How do you bind a surface that offers oil and charge side by side? This site runs across strands, loops and helices, and it mixes aromatic and aliphatic side chains with many carboxylates. A binder has to cover the greasy parts without burying a charge that has no partner.

The target is a HicB family antitoxin from a Lactobacillus type II toxin-antitoxin system, possibly just one domain of it, and the binder is a nanobody. Every structure and binding effect here is a computed estimate that only experiment could confirm.

Here is the target: MKSLTYKGYQGNIEEKQDFFFGHVLGLQNTIISYEGRNLKELEKDFRAGIDDYLENCRLQQVEPEKAKYWAQ

And here is the starting nanobody: DVQLQASGGGSVQAGGSLRLSCVASQNILGMFNIGWYRQVPGSQRERVALIRIDKPYYAGSVEGRFTISRDNAKNSIYLQMNNLKPEDSAVYYCRAIAGGLYWGQGTQVTVSS

In silico complex, binder last:
């Protein structure tokens, strides 16, 4: 089963009807979700979502949440 | 599960404005991919706008006329629709992706020429 990885985050891939979607795995307090009409657009949105999250953390001066599986 | 309640639809003359609201159920903190879709009878739903945190993304057909915004304190997103055209007539739905796919009830927008 295919998954997405970017900057230490991993995300799943779900397909429903005519589009793909998913969310970053292993986060307890943060939701980072993404979607795309195809896998290429899905991965672009996945990367954008993580970049948006990290930039927001920087602007709010908070540490980004690490996924639970990073400790393994 | 996330529950979404959309409102604010109505009838307006071309060139007019409407503001749609979508209220999410509690515990929707950190919802990063939420937006608006619309559907004309006999067609598939098309994405109109989405917002990630405070960063908006728009379909080309509505860019510059529609504005999506977010109010986390009210667990709400909004779609300000300006300079409406007859082709904007549709049922508008809000949708969230938060571990699953969640749709709100539709709200009708009708733009007369």
């Amino acid at each position: 089963m295919k998954s997405l990885t970017y900057k230490g985050y991993q995300g799943n891939i779900e397909e429903k009807q005519d589009f793909f979607f998913g969310h970053v795995l292993g986060l307890q307090n943060t939701i980072i979700s993404y979607e795309g009409r195809n896998l290429k657009e899905l991965e672009k949105d996945f990367r954008a979502g993580i970049d948006d999250y990290l930039e927001n953390c920087r602007l709010q001066q908070v540490e980004p949440e690490k996924a639970k599986y990073w400790a393994q | 599960d996330v529950q979404l309640q959309a409102s604010g639809g109505g009838s307006v003359q071309a060139g007019g404005s409407l503001r749609l609201s979508c209220v999410a159920s509690q515990n929707i903190l950190g919802m990063f991919n939420i937006g608006w879709y619309r559907q004309v009878p006999g067609s598939q739903r098309e994405r109109v706008a989405l917002i990630r945190i405070d960063k908006p993304y728009y379909a080309g057909s509505v860019e510059g006329r529609f504005t999506i915004s977010r109010d986390n304190a009210k667990n709400s997103i909004y779609l300000q629709m300006n300079n409406l055209k007859p082709e904007d007539s549709a049922v508008y739905y809000c949708r969230a992706i938060a571990g699953g796919l969640y749709w709100g009830q539709g709200t009708q927008v009708t733009v007369s020429s």

Residues are numbered sequentially along each chain, with no special antibody scheme. Each variant is built on the working design, the best so far, and compared with it. We begin with a nanobody that the model cannot place on the target with confidence.

We start in CDR1 with G30A, which ranks worse. Alanine adds a methyl group and restricts the backbone, but the pose is uncertain both before and after, so we have no contacts to explain the drop. G30 stays.

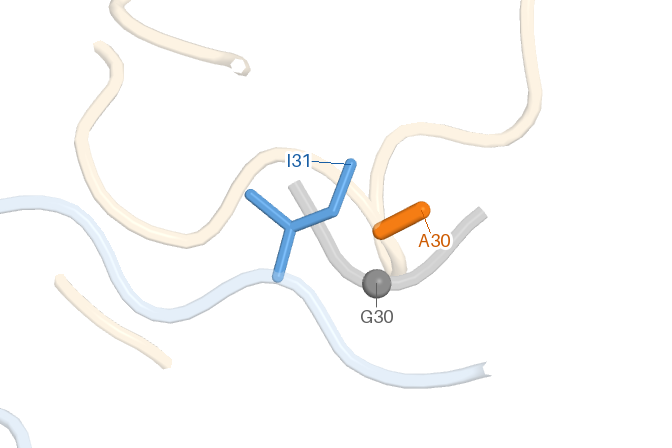
Binder substitution G30A near target I31, with the old side chain in gray, the new one in orange and target residues in blue. Throughout, dashed lines are the polar contacts of just the one model drawn; a bond that most other predictions lack is treated as absent in the text.

With I53F, in CDR2, computed binding goes up. A confident pose now emerges, with the new ring against D52, Y53 and N56 on a target helix. A broad, flat side chain plausibly covers this stretch, including its tyrosine, better than a branched one can. F53 enters the working design.

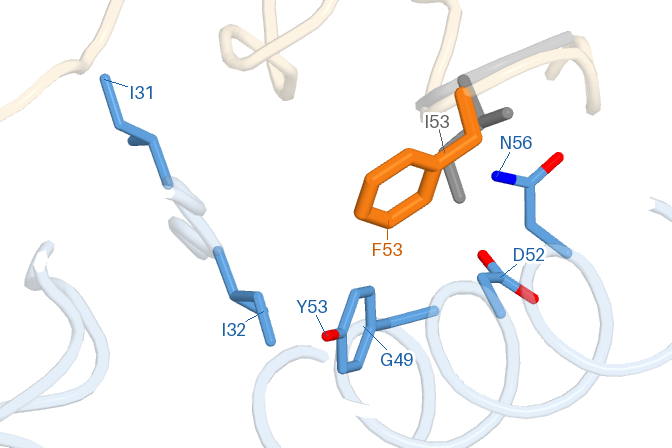
Binder substitution I53F with target I31, I32, G49, D52, Y53 and N56.

L101F tries the same ring in CDR3, and the ranking is about the same. Leucine already rests on the target's strand residues F19 and F21. Phenylalanine keeps both and reaches target K16, but binder I97 loses touch with F21. The gain and loss may cancel, and we keep leucine.

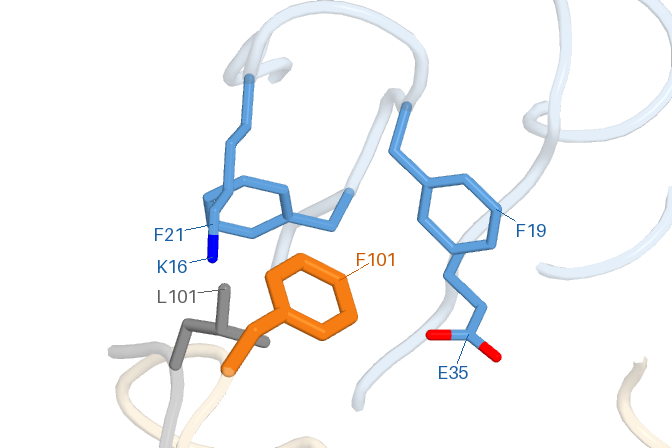
Binder substitution L101F with target K16, F19, F21 and E35.

Also in CDR3, G99R is expected to be a stronger binder. Glycine only grazes target E14 and H23, whereas arginine lies against H23 and hydrogen-bonds to the backbone of target L27. Its length and its hydrogen-donating tip probably let it do both jobs. Elsewhere, binder F53 gains target I32, while binder F32 slips from target I31. We carry R99 forward.

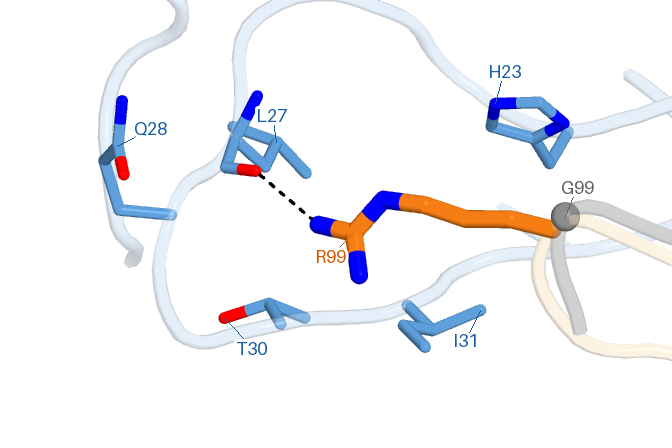
Binder substitution G99R with target H23, L27, Q28, T30 and I31.

Now take I34M in CDR1 together with I97L in CDR3, a variant that scores above the working design. Binder position 34 has no lasting target contact either way. L97 keeps isoleucine's contacts with target F21, S33 and E35, including the backbone hydrogen bond to S33, and adds Y34. Moving the branch point may improve the fit against the strands, but we cannot divide the credit. Both substitutions stay.

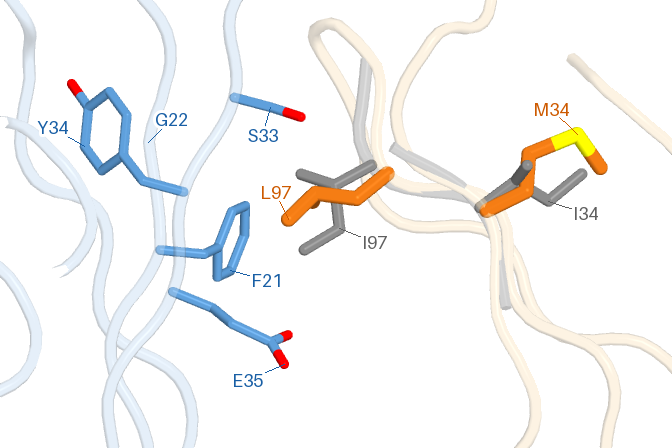
Binder substitutions I97L and I34M with target F21, G22, S33, Y34 and E35.

Pairing A98G with L101E, both in CDR3, leaves computed binding about level. G98 exchanges alanine's contact with target I31 for a backbone hydrogen bond to S33. E101 gives up target F19, keeps F21 and forms a salt bridge with K16. Meanwhile binder M31 picks up target I31, and L97 loses target Y34. These trades seem to balance, and neither substitution is kept.

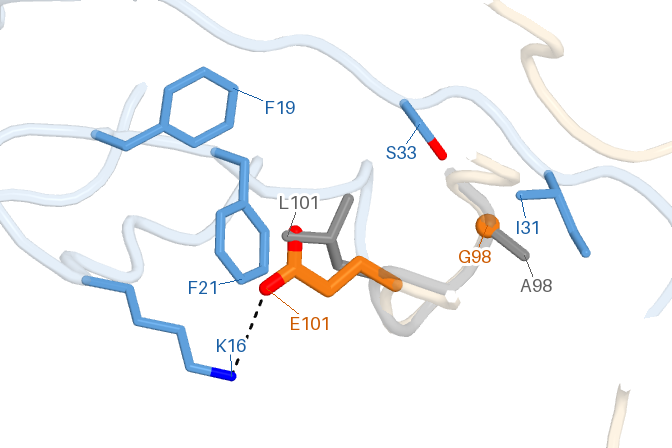
Binder substitutions L101E and A98G with target K16, F19, F21, I31 and S33.

Combine L101E with F32Y in CDR1, and the variant is less likely to bind, by the model. Tyrosine merely brushes target I31, as phenylalanine does. E101 pairs with target K16 but leaves both F19 and F21. Binder N33 also loses its hydrogen bond to the target's S33 backbone, and F53 loses target I32. Those losses could explain the drop, though we cannot pin it on either substitution. We set both aside.

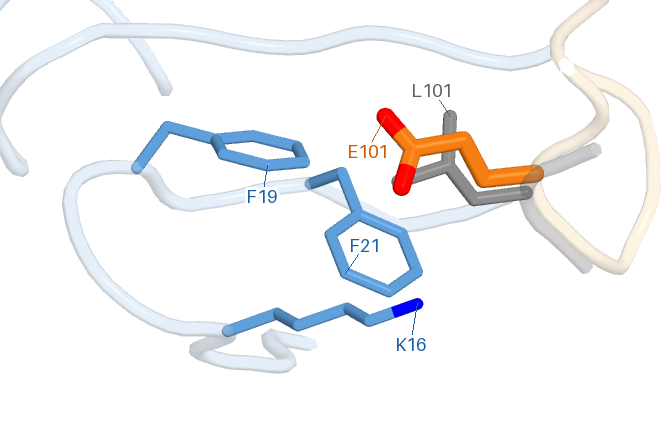
Binder substitution L101E, from the variant with F32Y, beside target K16, F19 and F21.

What about L101E with D54N in CDR2? The ranking hardly moves. Asparagine just reaches target N56, where aspartate has no stable contact, and E101 again trades the aromatic pair for K16. Binder M31 gains target I31, while F53 and L97 lose target I32 and Y34, respectively. The contacts do not show why this comes out even, and the working design stands.

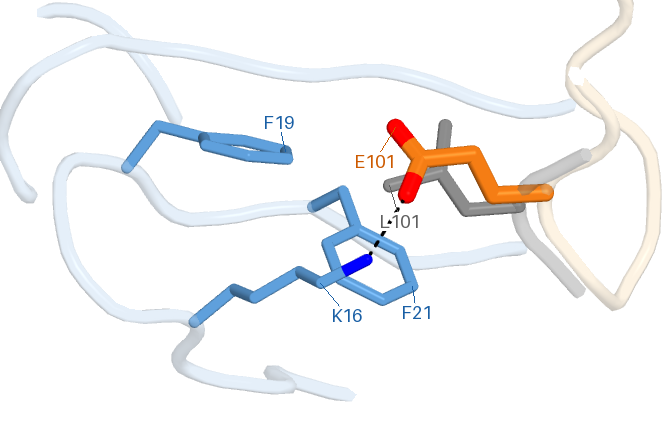
Binder substitution L101E, from the variant with D54N, beside target K16, F19 and F21.

On its own, L101E scores below the working design. Glutamate makes the salt bridge to target K16 and holds F21, but loses F19. In this setting the ion pair apparently fails to repay the lost hydrophobic contact, perhaps because both charges are already well served by water. It also means we need not invoke F32Y to explain the earlier drop. Leucine remains.

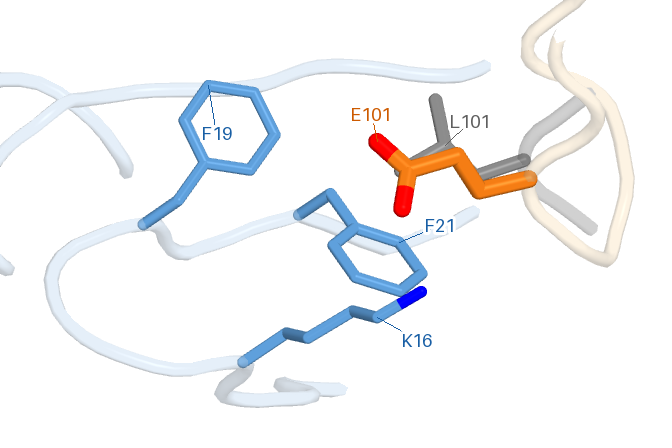
Binder substitution L101E alone, with target K16, F19 and F21.

P56I in CDR2, together with A98G, ranks better. Neither proline nor isoleucine makes lasting contact with the target. G98 replaces alanine's packing against target I31 with light touches on G22, H23, I31 and S33, and binder M31 moves onto I31. Binder N33 loses its hydrogen bond to target S33, and binder K55 goes from a salt bridge with target D52 to simple packing.

These contacts offer no clear explanation. Removing a proline and adding a glycine may let the loops settle differently, but that is an inference about the pair. We adopt both.

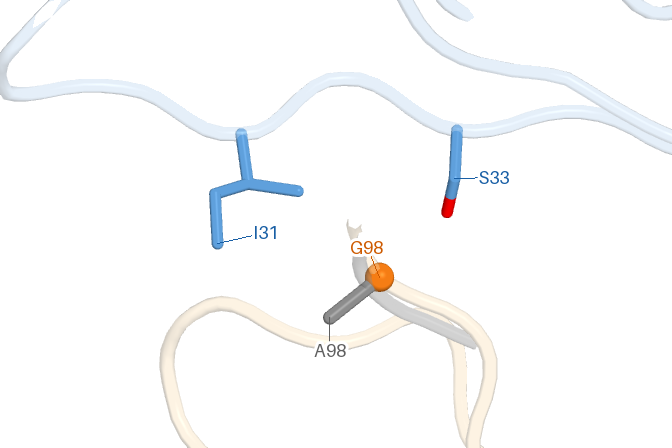
Binder substitution A98G, from the variant with P56I, beside target I31 and S33.

M34L in CDR1 with K55G in CDR2 is expected to be a far weaker binder. The model can no longer settle on a pose. In the working design, K55 lies against target D52 and forms a salt bridge with target E55, and glycine can do neither. That is a tempting explanation, but M34, despite having no steady target contact, could support CDR1 from within. We retain M34 and K55.

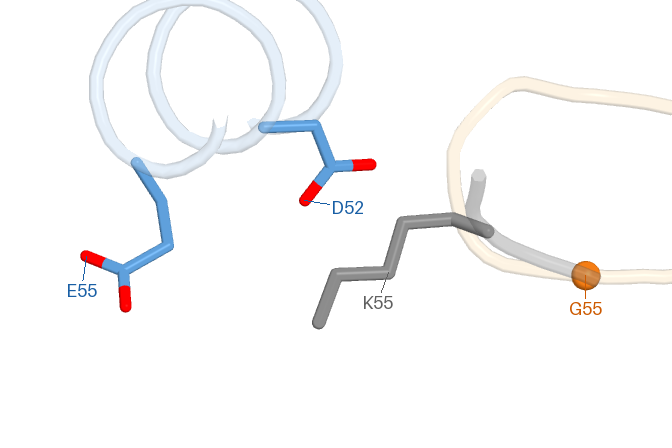
Binder substitution K55G, from the variant with M34L, beside target D52 and E55.

D54N by itself makes no real difference to the ranking. Aspartate now skims target N56 and L59, asparagine skims only N56, and binder M31 loses target T30. The charge at this peripheral position seems to matter little, so D54 stays.

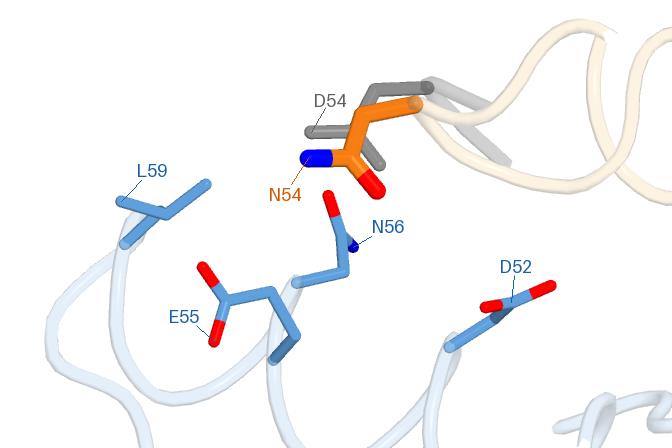
Binder substitution D54N with target D52, E55, N56 and L59.

With R52D, in CDR2, computed binding falls steeply. The binder's arginine forms salt bridges with target D45 and D52, rests against G49 between them, and hydrogen-bonds to the backbone of target S33, linking helix to strand. Aspartate is much shorter and would face those acids with a like charge. No reliable pose remains, and we keep R52.

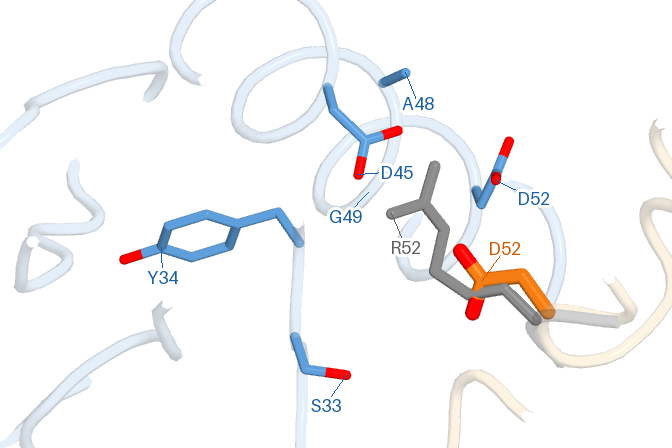
Binder substitution R52D, overlaid on the working design's pose, with target S33, Y34, D45, A48, G49 and D52.

M31N in CDR1 plus D54G in CDR2 scores about even with the working design. Methionine's packing against target T30 and I31 gives way to glancing contacts with N29 and I31. G54 loses touch with the target, while binder K55 regains its salt bridge to target D52. Both positions appear tolerant, although the substitutions could be offsetting each other. Neither is carried forward.

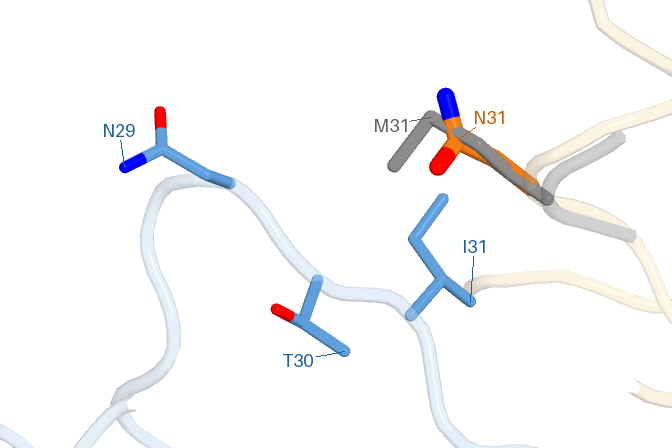
Binder substitution M31N, from the variant with D54G, beside target N29, T30 and I31.

R52G ranks far worse. Again the pose becomes uncertain, and with it go arginine's links to target D45, G49, D52 and S33. Glycine brings no negative charge, so repulsion cannot be the whole story at this position. The simplest reading of both replacements is that the interface depends on what arginine supplies. R52 stays.

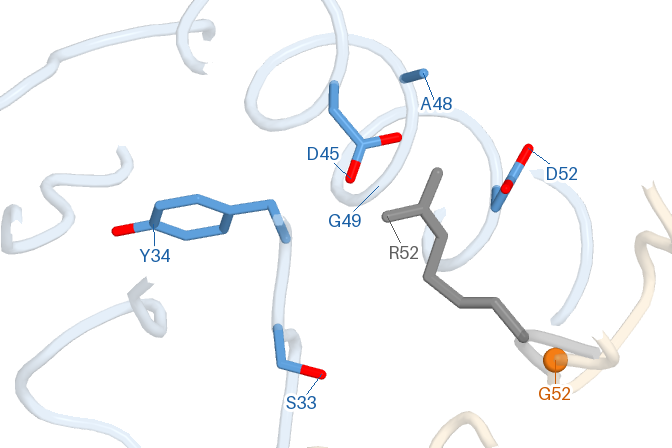
Binder substitution R52G, overlaid on the working design's pose, with target S33, Y34, D45, A48, G49 and D52.

We return to L101E, now with I56 and G98 in place, and it is more likely to bind, by the model. Glutamate keeps target F21, loses F19 and makes no salt bridge to K16. The gains lie elsewhere: binder N33 packs against target S33 and recovers the hydrogen bond to its backbone, and framework Y37 meets target E35, although M31 loses target T30. Perhaps the altered loops let the nanobody sit differently, so that the same substitution has a different effect. We keep E101.

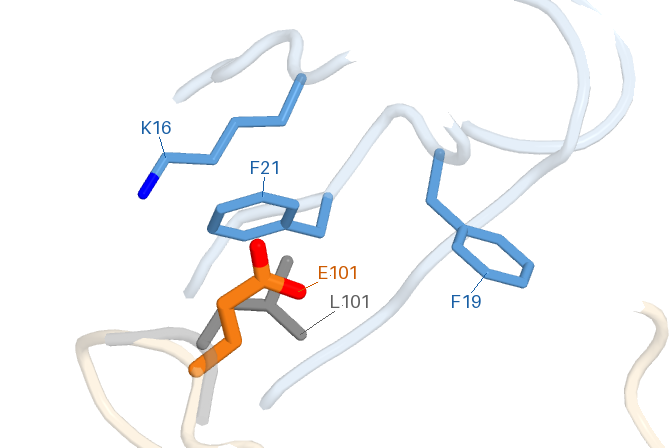
Binder substitution L101E, in the design carrying I56 and G98, with target K16, F19 and F21.

That gives us the best design overall, carrying I34M, I53F, P56I, I97L, A98G, G99R and L101E. It ranks far better than the start, and its predicted interface is confident.

Here is its sequence: DVQLQASGGGSVQAGGSLRLSCVASQNILGMFNMGWYRQVPGSQRERVALIRFDKIYYAGSVEGRFTISRDNAKNSIYLQMNNLKPEDSAVYYCRALGRGEYWGQGTQVTVSS

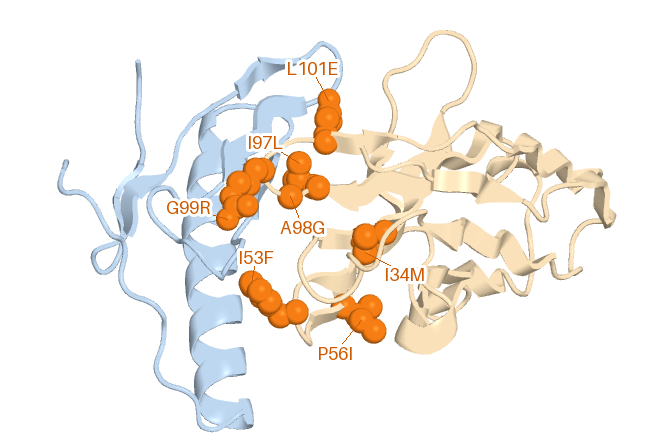
The final complex, with the target in pale blue, the binder in pale orange and side chains that differ from the start as orange spheres.

So what does this target want? At the helix, the predictions favor arginine at binder position 52, reaching target D45, D52 and the S33 backbone. Next door they favor an aromatic ring at 53, lying across target I32, D52, Y53 and N56. Binder K55 and Y57 also engage target D52.

Along the strands, they favor a CDR3 with leucine at 97 against target F21, glycine at 98, and backbone hydrogen bonds from both to target S33, though each arrived with a second substitution. Arginine at 99 extends this grip to target H23, L27 and I31. The framework contributes too, although it is never varied here: Y37 and W103 cover target F19, and R45 pairs with target D18. Binder R47 and the CDR3 residue R95 pair with target E35.

The predictions argue against aspartate or glycine at binder position 52, and against combining K55G with M34L. Position 54 looks forgiving, and a ring at 101 brings no clear gain. Glutamate at 101 is favored only in the design with I56 and G98, where it makes no salt bridge, so a new ion pair is not enough reason to keep a substitution. What the model favors overall is long, positive side chains at the target's acids, hydrophobic cover for its rings, and hydrogen bonds to its exposed backbone.